Client: My target is a CsbD-like domain-containing protein from Chloroflexota: MDPTKDILQGKWPELKGQVQQKWGKLTDEDIARLSGKAEEFANLLQQRYRYGRVEADMEIRNWLRHPGKERAKA

My starting antibody Fv is: VH: QVQLQQSDAELVKPGASVKISCKASGYTFTYNFMHWAKQKPEQGLEWIGYIYVPSDDIKYNEKFKGKATLTADKSSSTAYMQLNSLTSEDSAVYFCKRVYFEHWGQGTTLTVSS VL: DIQMTQSPASLSVSVGETVTITCRASENIDGLLAWYQQKQGKSPQLLVYAASNLYDGVPSRFSGSGSGTQYSLKINSLQSEDFGSYYCQHQDPYSHTFGGGTRLEIK

How does it sit?

Consultant: The predictions cannot place it reliably. Every structure and outcome here is computed, and none is measured. Numbering runs sequentially along each chain, heavy (HC) and light (LC).

Client: Is LC Tyr49 to Asp better, worse or the same for binding?

Consultant: Worse, by prediction. A framework aromatic becomes a short acid, but neither version settles on the target, so contacts offer no explanation.

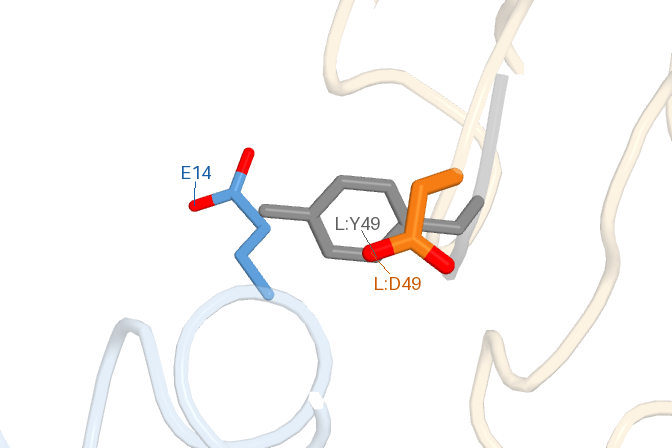
LC Tyr49 to Asp near target Glu14, with the old binder overlaid on the new pose (old side chain gray, new orange, target blue). These views use one predicted model apiece and draw its polar contacts as dashes; the text goes by what most predictions agree on, which may be fewer bonds.

Client: Where does LC Tyr55 to Leu with LC Tyr94 to Phe land against the parent sequence?

Consultant: On par, as modelled. Leu55 grazes target Val54 and Phe94 grazes target Glu70, probably too lightly to matter.

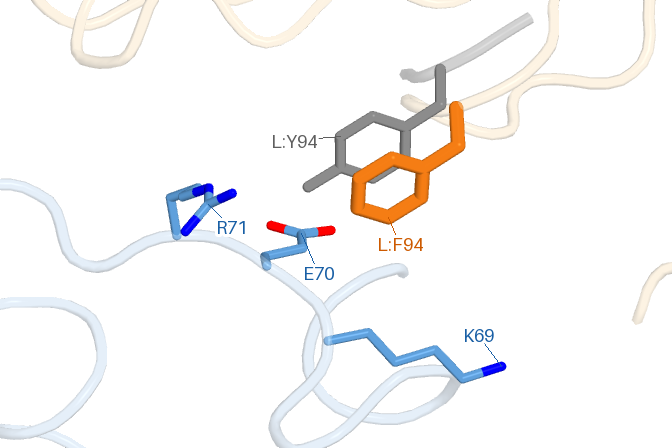
LC Tyr94 to Phe with target Lys69, Glu70 and Arg71.

Client: HC Phe33 to Trp: keep or toss?

Consultant: Either; predicted binding hardly moves. The larger ring rests against target Arg71 without evident benefit, so Phe stays.

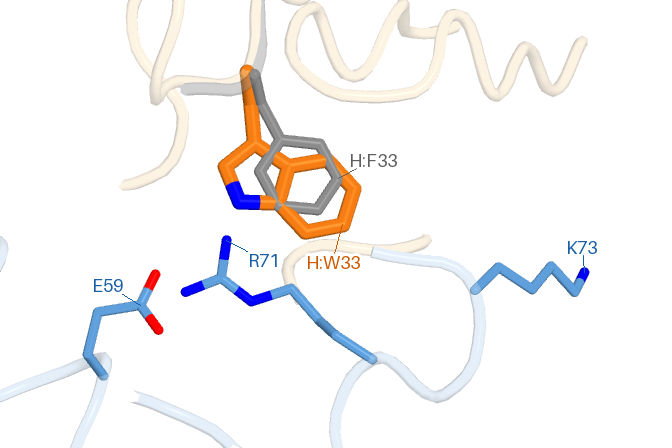
HC Phe33 to Trp with target Glu59, Arg71 and Lys73.

Client: Should I expect HC Tyr100 to Phe with LC Ala50 to Thr to change binding?

Consultant: Yes, expect a change for the worse. One mutation removes a hydroxyl and the other adds a branched side chain, but without a reliable pose I cannot blame either.

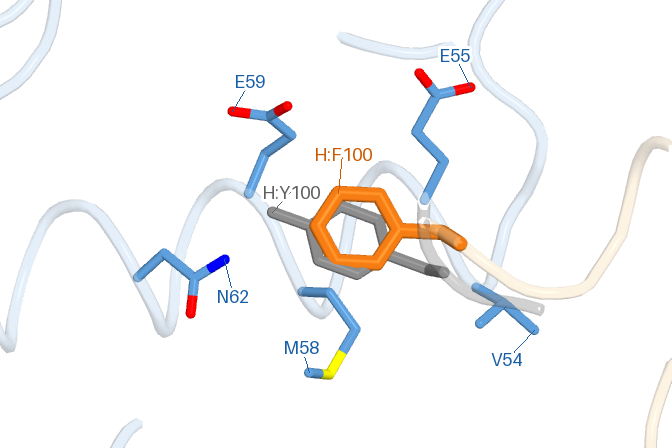
HC Tyr100 to Phe with target Glu55, Met58 and Asn62.

Client: Is the mutant with HC Thr28 to Ile and HC Tyr31 to His a poorer binder?

Consultant: No, it is predicted to be equivalent. Both changes are in CDR-H1, and the placement remains uncertain.

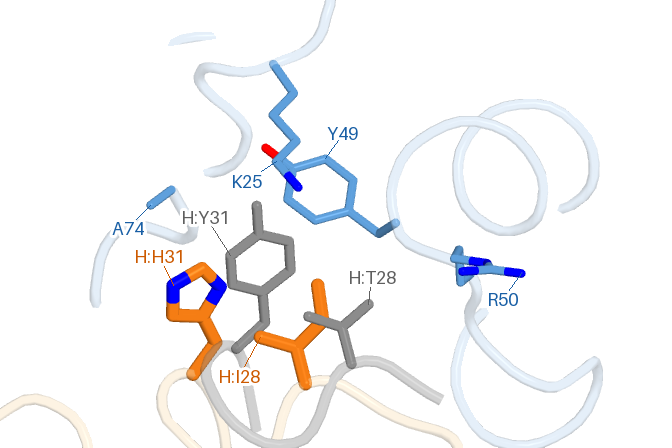
HC Thr28 to Ile and Tyr31 to His with target Lys25, Tyr49, Arg50 and Ala74.

Client: Is HC Glu102 to Asn with LC Asp30 to Glu better, worse or the same?

Consultant: Worse in the predictions. CDR-H3 loses a charge and a CDR-L1 acid lengthens, but there are no dependable contacts to interpret.

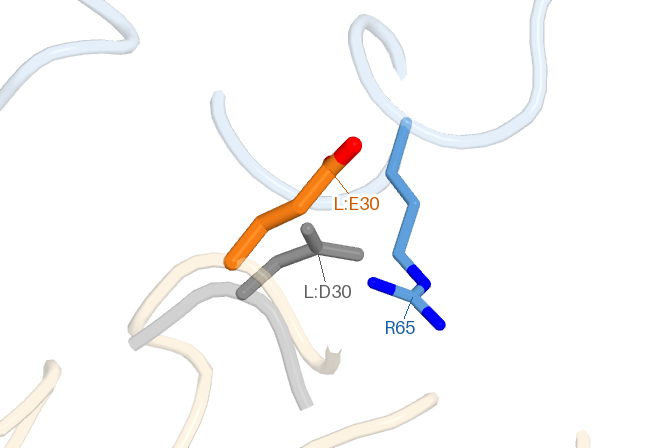
LC Asp30 to Glu with target Arg65.

Client: Where does LC Asn53 to Glu land?

Consultant: Level with the parent sequence, as computed. The new acid forms a salt bridge with target Arg61 but lies near target Asp2, so attraction and repulsion may cancel.

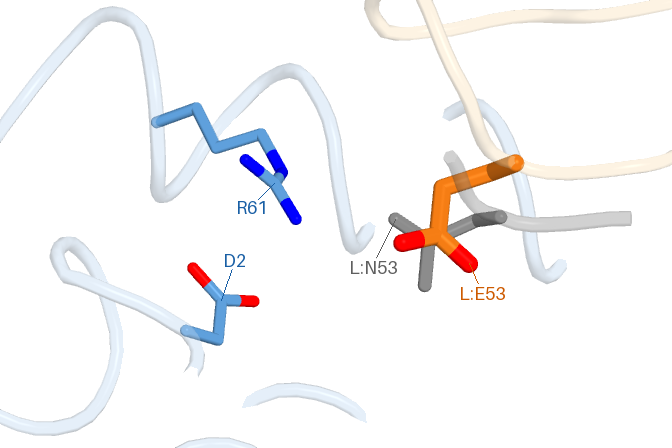
LC Asn53 to Glu with target Asp2 and Arg61.

Client: HC Asn32 to Thr with HC Asp57 to Glu: keep or toss?

Consultant: Keep; predicted binding improves, making this the parent sequence. The antibody now has a defined pose, where Thr32 brushes target Glu55 and Lys73, and Glu57 in CDR-H2 forms a salt bridge with target Arg71. Glutamate's extra reach may help, though the credit cannot be divided.

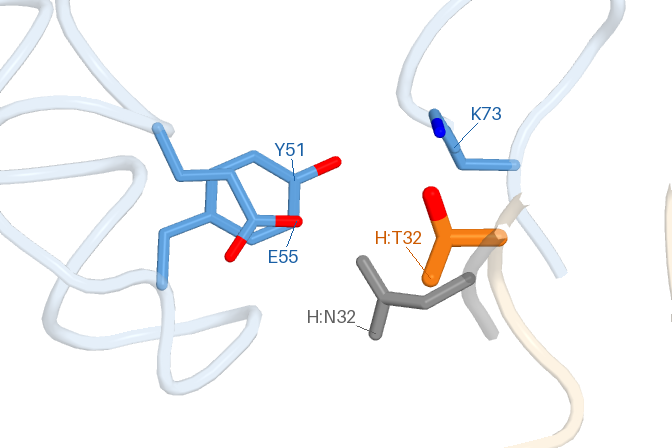
HC Asn32 to Thr with target Tyr51, Glu55 and Lys73.

Client: Should I expect HC Tyr31 to Asp to change binding?

Consultant: Expect it to stay intact. Tyr hydrogen-bonds to target Lys25 and lies against it, Tyr49 and Ala74. Asp trades that for a salt bridge with Lys25, while LC Tyr94 gains a hydrogen bond to target Glu70. The exchange seems even, and Tyr stays.

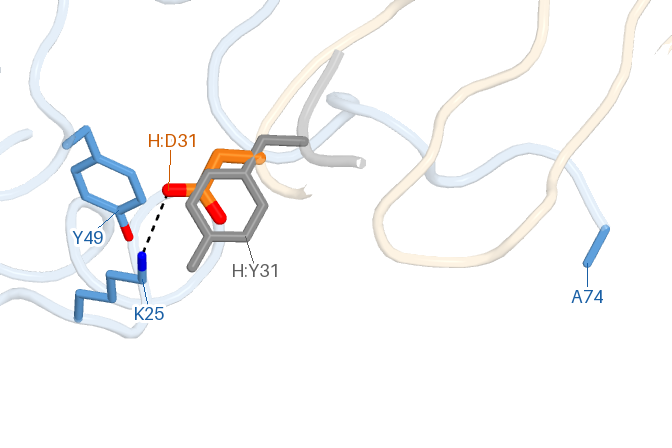
HC Tyr31 to Asp with target Lys25, Tyr49 and Ala74.

Client: Does HC Phe33 to Trp with LC Leu32 to Phe give a poorer binder?

Consultant: No, a better one by prediction, and both carry forward. Phe32 in CDR-L1 keeps leucine's contacts with target Met58, Arg61 and Arg65 and adds Asn62; a broad ring plausibly covers this helix face better. Trp33 only skims target Glu59, Arg71 and Lys73, where Phe had no lasting contact. HC Glu102 gains a hydrogen bond to the target Glu55 backbone, while LC His90 loses one to Arg65. Trp33 alone was neutral earlier, which hints at Phe32, but the parent sequence differed then.

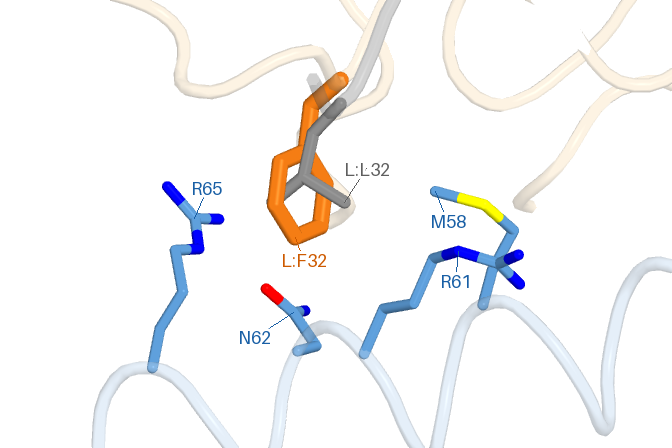
LC Leu32 to Phe with target Met58, Arg61, Asn62 and Arg65.

Client: Is LC Asp92 to Tyr better, worse or the same?

Consultant: Worse, as modelled. Asp in CDR-L3 made no lasting contact, whereas Tyr leans on target Asn62 and Arg65, so contacts do not explain it. Perhaps losing negative charge near arginine is costly.

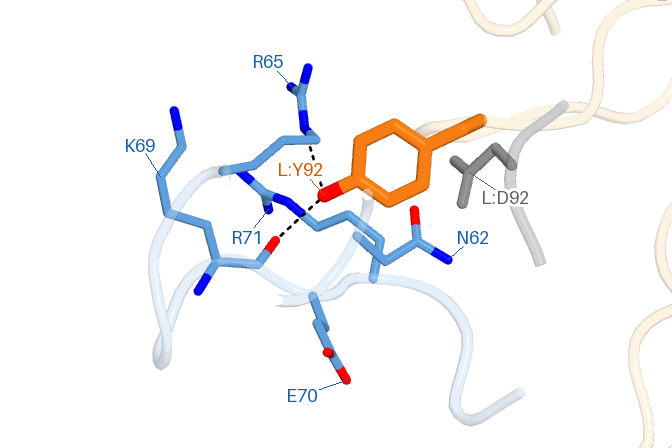
LC Asp92 to Tyr with target Asn62, Arg65 and Arg71.

Client: Where does HC Trp33 to Asn with LC Phe32 to Leu land?

Consultant: Below the parent sequence in predicted binding. Asn33 hydrogen-bonds to target Arg71 and LC Asp30 meets Arg65, but Leu32 retains only target Met58, and HC Glu102 loses its bond to the Glu55 backbone. That fits a useful ring at LC 32 without isolating it.

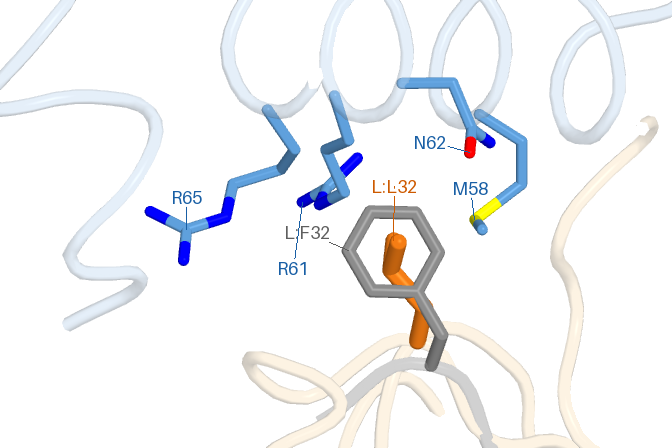
LC Phe32 to Leu with target Met58, Arg61, Asn62 and Arg65.

Client: HC Thr32 to Asn with LC Ala50 to Tyr: keep or toss?

Consultant: Toss; predicted binding probably worsens. Asn32 gives up threonine's hydrogen bond to target Glu55 for contact with Tyr51, and HC Glu57 loses its bridge to target Arg71. LC Tyr50 adds target Met58 to alanine's Arg61 contact, and LC Ile29 and Asp92 engage Arg65, apparently without compensating.

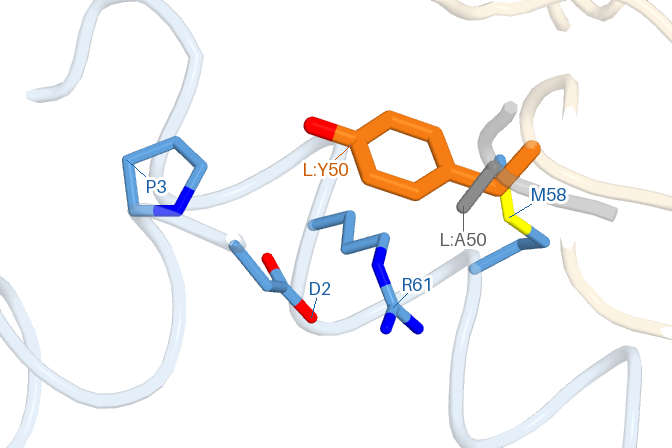
LC Ala50 to Tyr with target Asp2, Met58 and Arg61.

Client: Should I expect LC Tyr49 to His to change binding?

Consultant: Yes, expect it to be far worse. Tyr lies across target Val54, Asp57 and Met58 and hydrogen-bonds to Asp57; with His, the pose becomes unreliable. A smaller, more polar side chain presumably cannot both cover that hydrophobic patch and reach the acid.

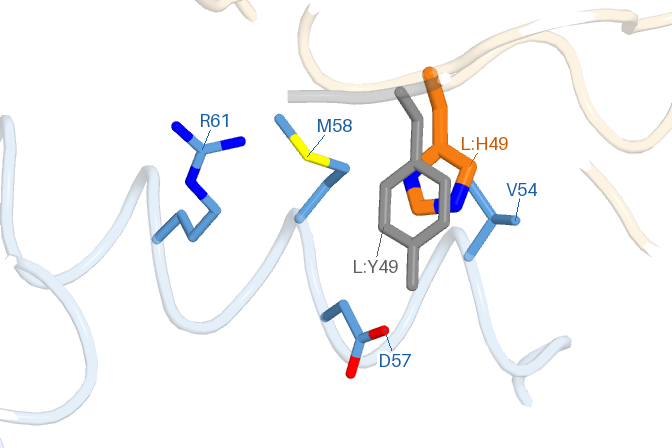
LC Tyr49 to His with target Val54, Asp57, Met58 and Arg61.

Client: Does HC Arg98 to Phe with LC Phe32 to Asp give a poorer binder?

Consultant: Yes, a poorer one by prediction. Phe98 forfeits arginine's salt bridge with target Glu55. Asp32 swaps ring contacts for bridges to target Arg61 and Arg65. HC Tyr27 and LC Asp30 gain hydrogen bonds, but HC Glu102 loses two to the target backbone and LC Gln91 leaves target Met58. The new charge pairs apparently cannot cover those losses.

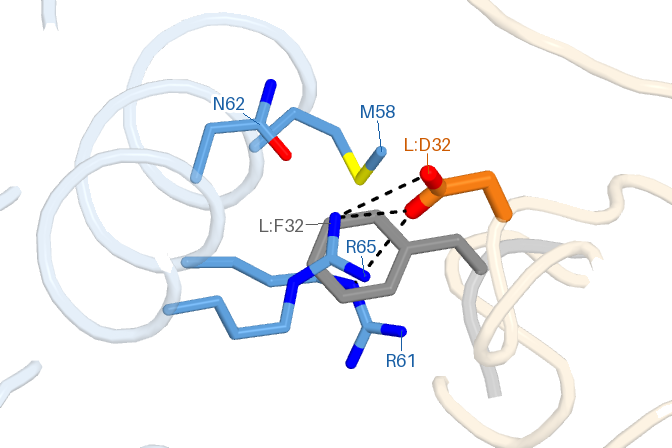
LC Phe32 to Asp with target Met58, Arg61, Asn62 and Arg65.

Client: Is HC Arg98 to His with LC Tyr49 to Asn better, worse or the same?

Consultant: Far worse, as computed, with no trustworthy pose. It removes both the arginine that pairs with target Glu55 and the ring over target Val54 and Met58. Replacing Tyr49 alone was already very costly, so His98's share is unclear.

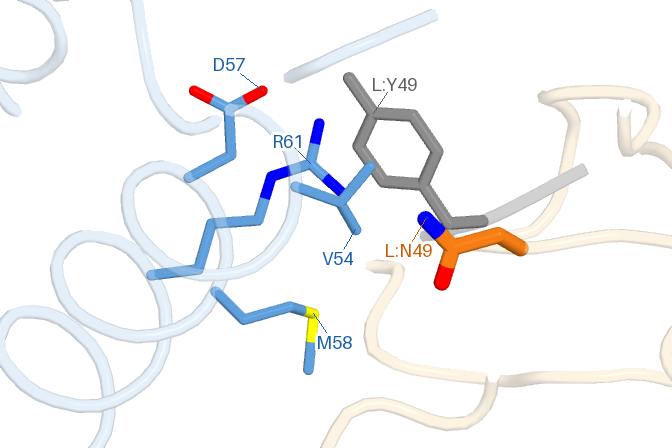
LC Tyr49 to Asn with target Val54, Asp57, Met58 and Arg61.

Client: Where does HC Arg98 to Tyr with HC Glu102 to Lys land?

Consultant: Far below the parent sequence in the predictions. Tyr98 loses the bridge to target Glu55. Glu102 sat against target Gly52 and Val54, hydrogen-bonding to the backbone of Val54 and Glu55; Lys merely grazes Glu55. An acid can accept bonds from backbone NH groups where a helix begins and lysine cannot, which may explain part of the drop.

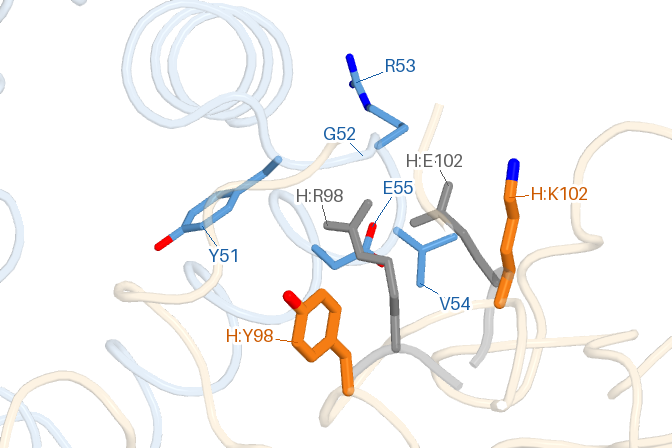
HC Arg98 to Tyr and Glu102 to Lys with target Gly52, Val54 and Glu55.

Client: HC Tyr27 to Leu: keep or toss?

Consultant: Keep; predicted binding improves. Tyr only brushed target Arg50, and Leu brushes Arg50 and Glu55. However, HC Thr28 gains a backbone-to-backbone hydrogen bond with Arg50, and HC Tyr31 now meets target Tyr51. The smaller side chain may let CDR-H1 settle closer.

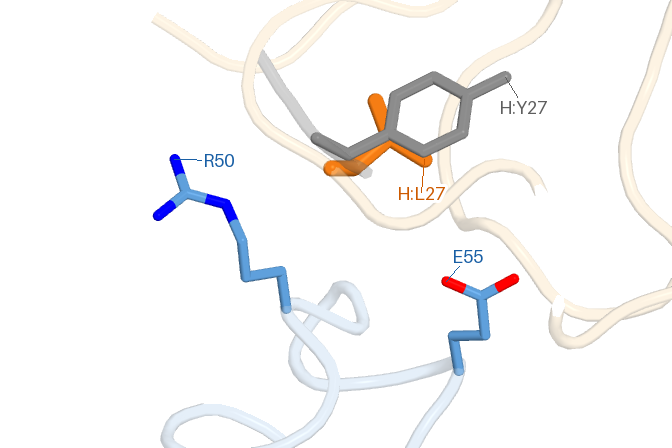
HC Tyr27 to Leu with target Arg50 and Glu55.

Client: Which design is best overall?

Consultant: That last mutant: VH: QVQLQQSDAELVKPGASVKISCKASGLTFTYTWMHWAKQKPEQGLEWIGYIYVPSDEIKYNEKFKGKATLTADKSSSTAYMQLNSLTSEDSAVYFCKRVYFEHWGQGTTLTVSS VL: DIQMTQSPASLSVSVGETVTITCRASENIDGFLAWYQQKQGKSPQLLVYAASNLYDGVPSRFSGSGSGTQYSLKINSLQSEDFGSYYCQHQDPYSHTFGGGTRLEIK

It carries HC Leu27, Thr32, Trp33 and Glu57, plus LC Phe32. It is predicted to bind far better than the start, with moderate confidence in the interface.

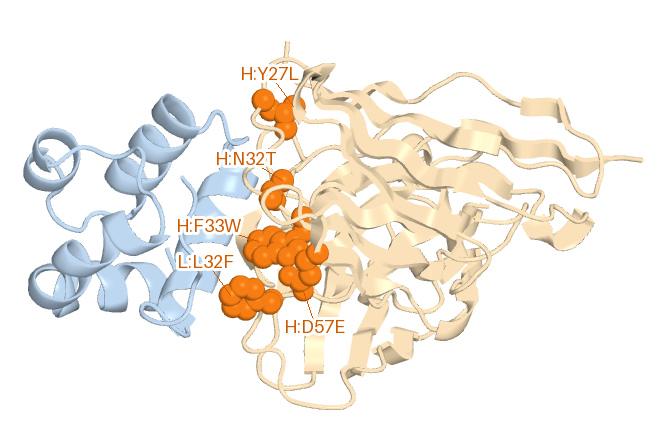
The final complex, with the target pale blue, the binder pale orange and the side chains that differ from the start as orange spheres.

Client: So what does this target want?

Consultant: The predictions favor aromatic cover along its helix: LC Tyr49 over target Val54, Asp57 and Met58, LC Phe32 over Met58, Arg61, Asn62 and Arg65, and HC Tyr100 along Glu55, Met58, Glu59 and Asn62. At the helix's start, they favor a positive HC Arg98 for target Glu55 and an acidic HC Glu102 for the backbone of Arg53 to Glu55, though neither was mutated alone. Leucine at HC 27 seems to help Thr28 and Tyr31 meet target residues 49 to 51, and HC 31 can offer target Lys25 either tyrosine or an acid.

They argue against smaller polar residues at LC 49, tyrosine at LC 92 and, less certainly, losing the LC 32 ring or the charges at HC 98 and 102.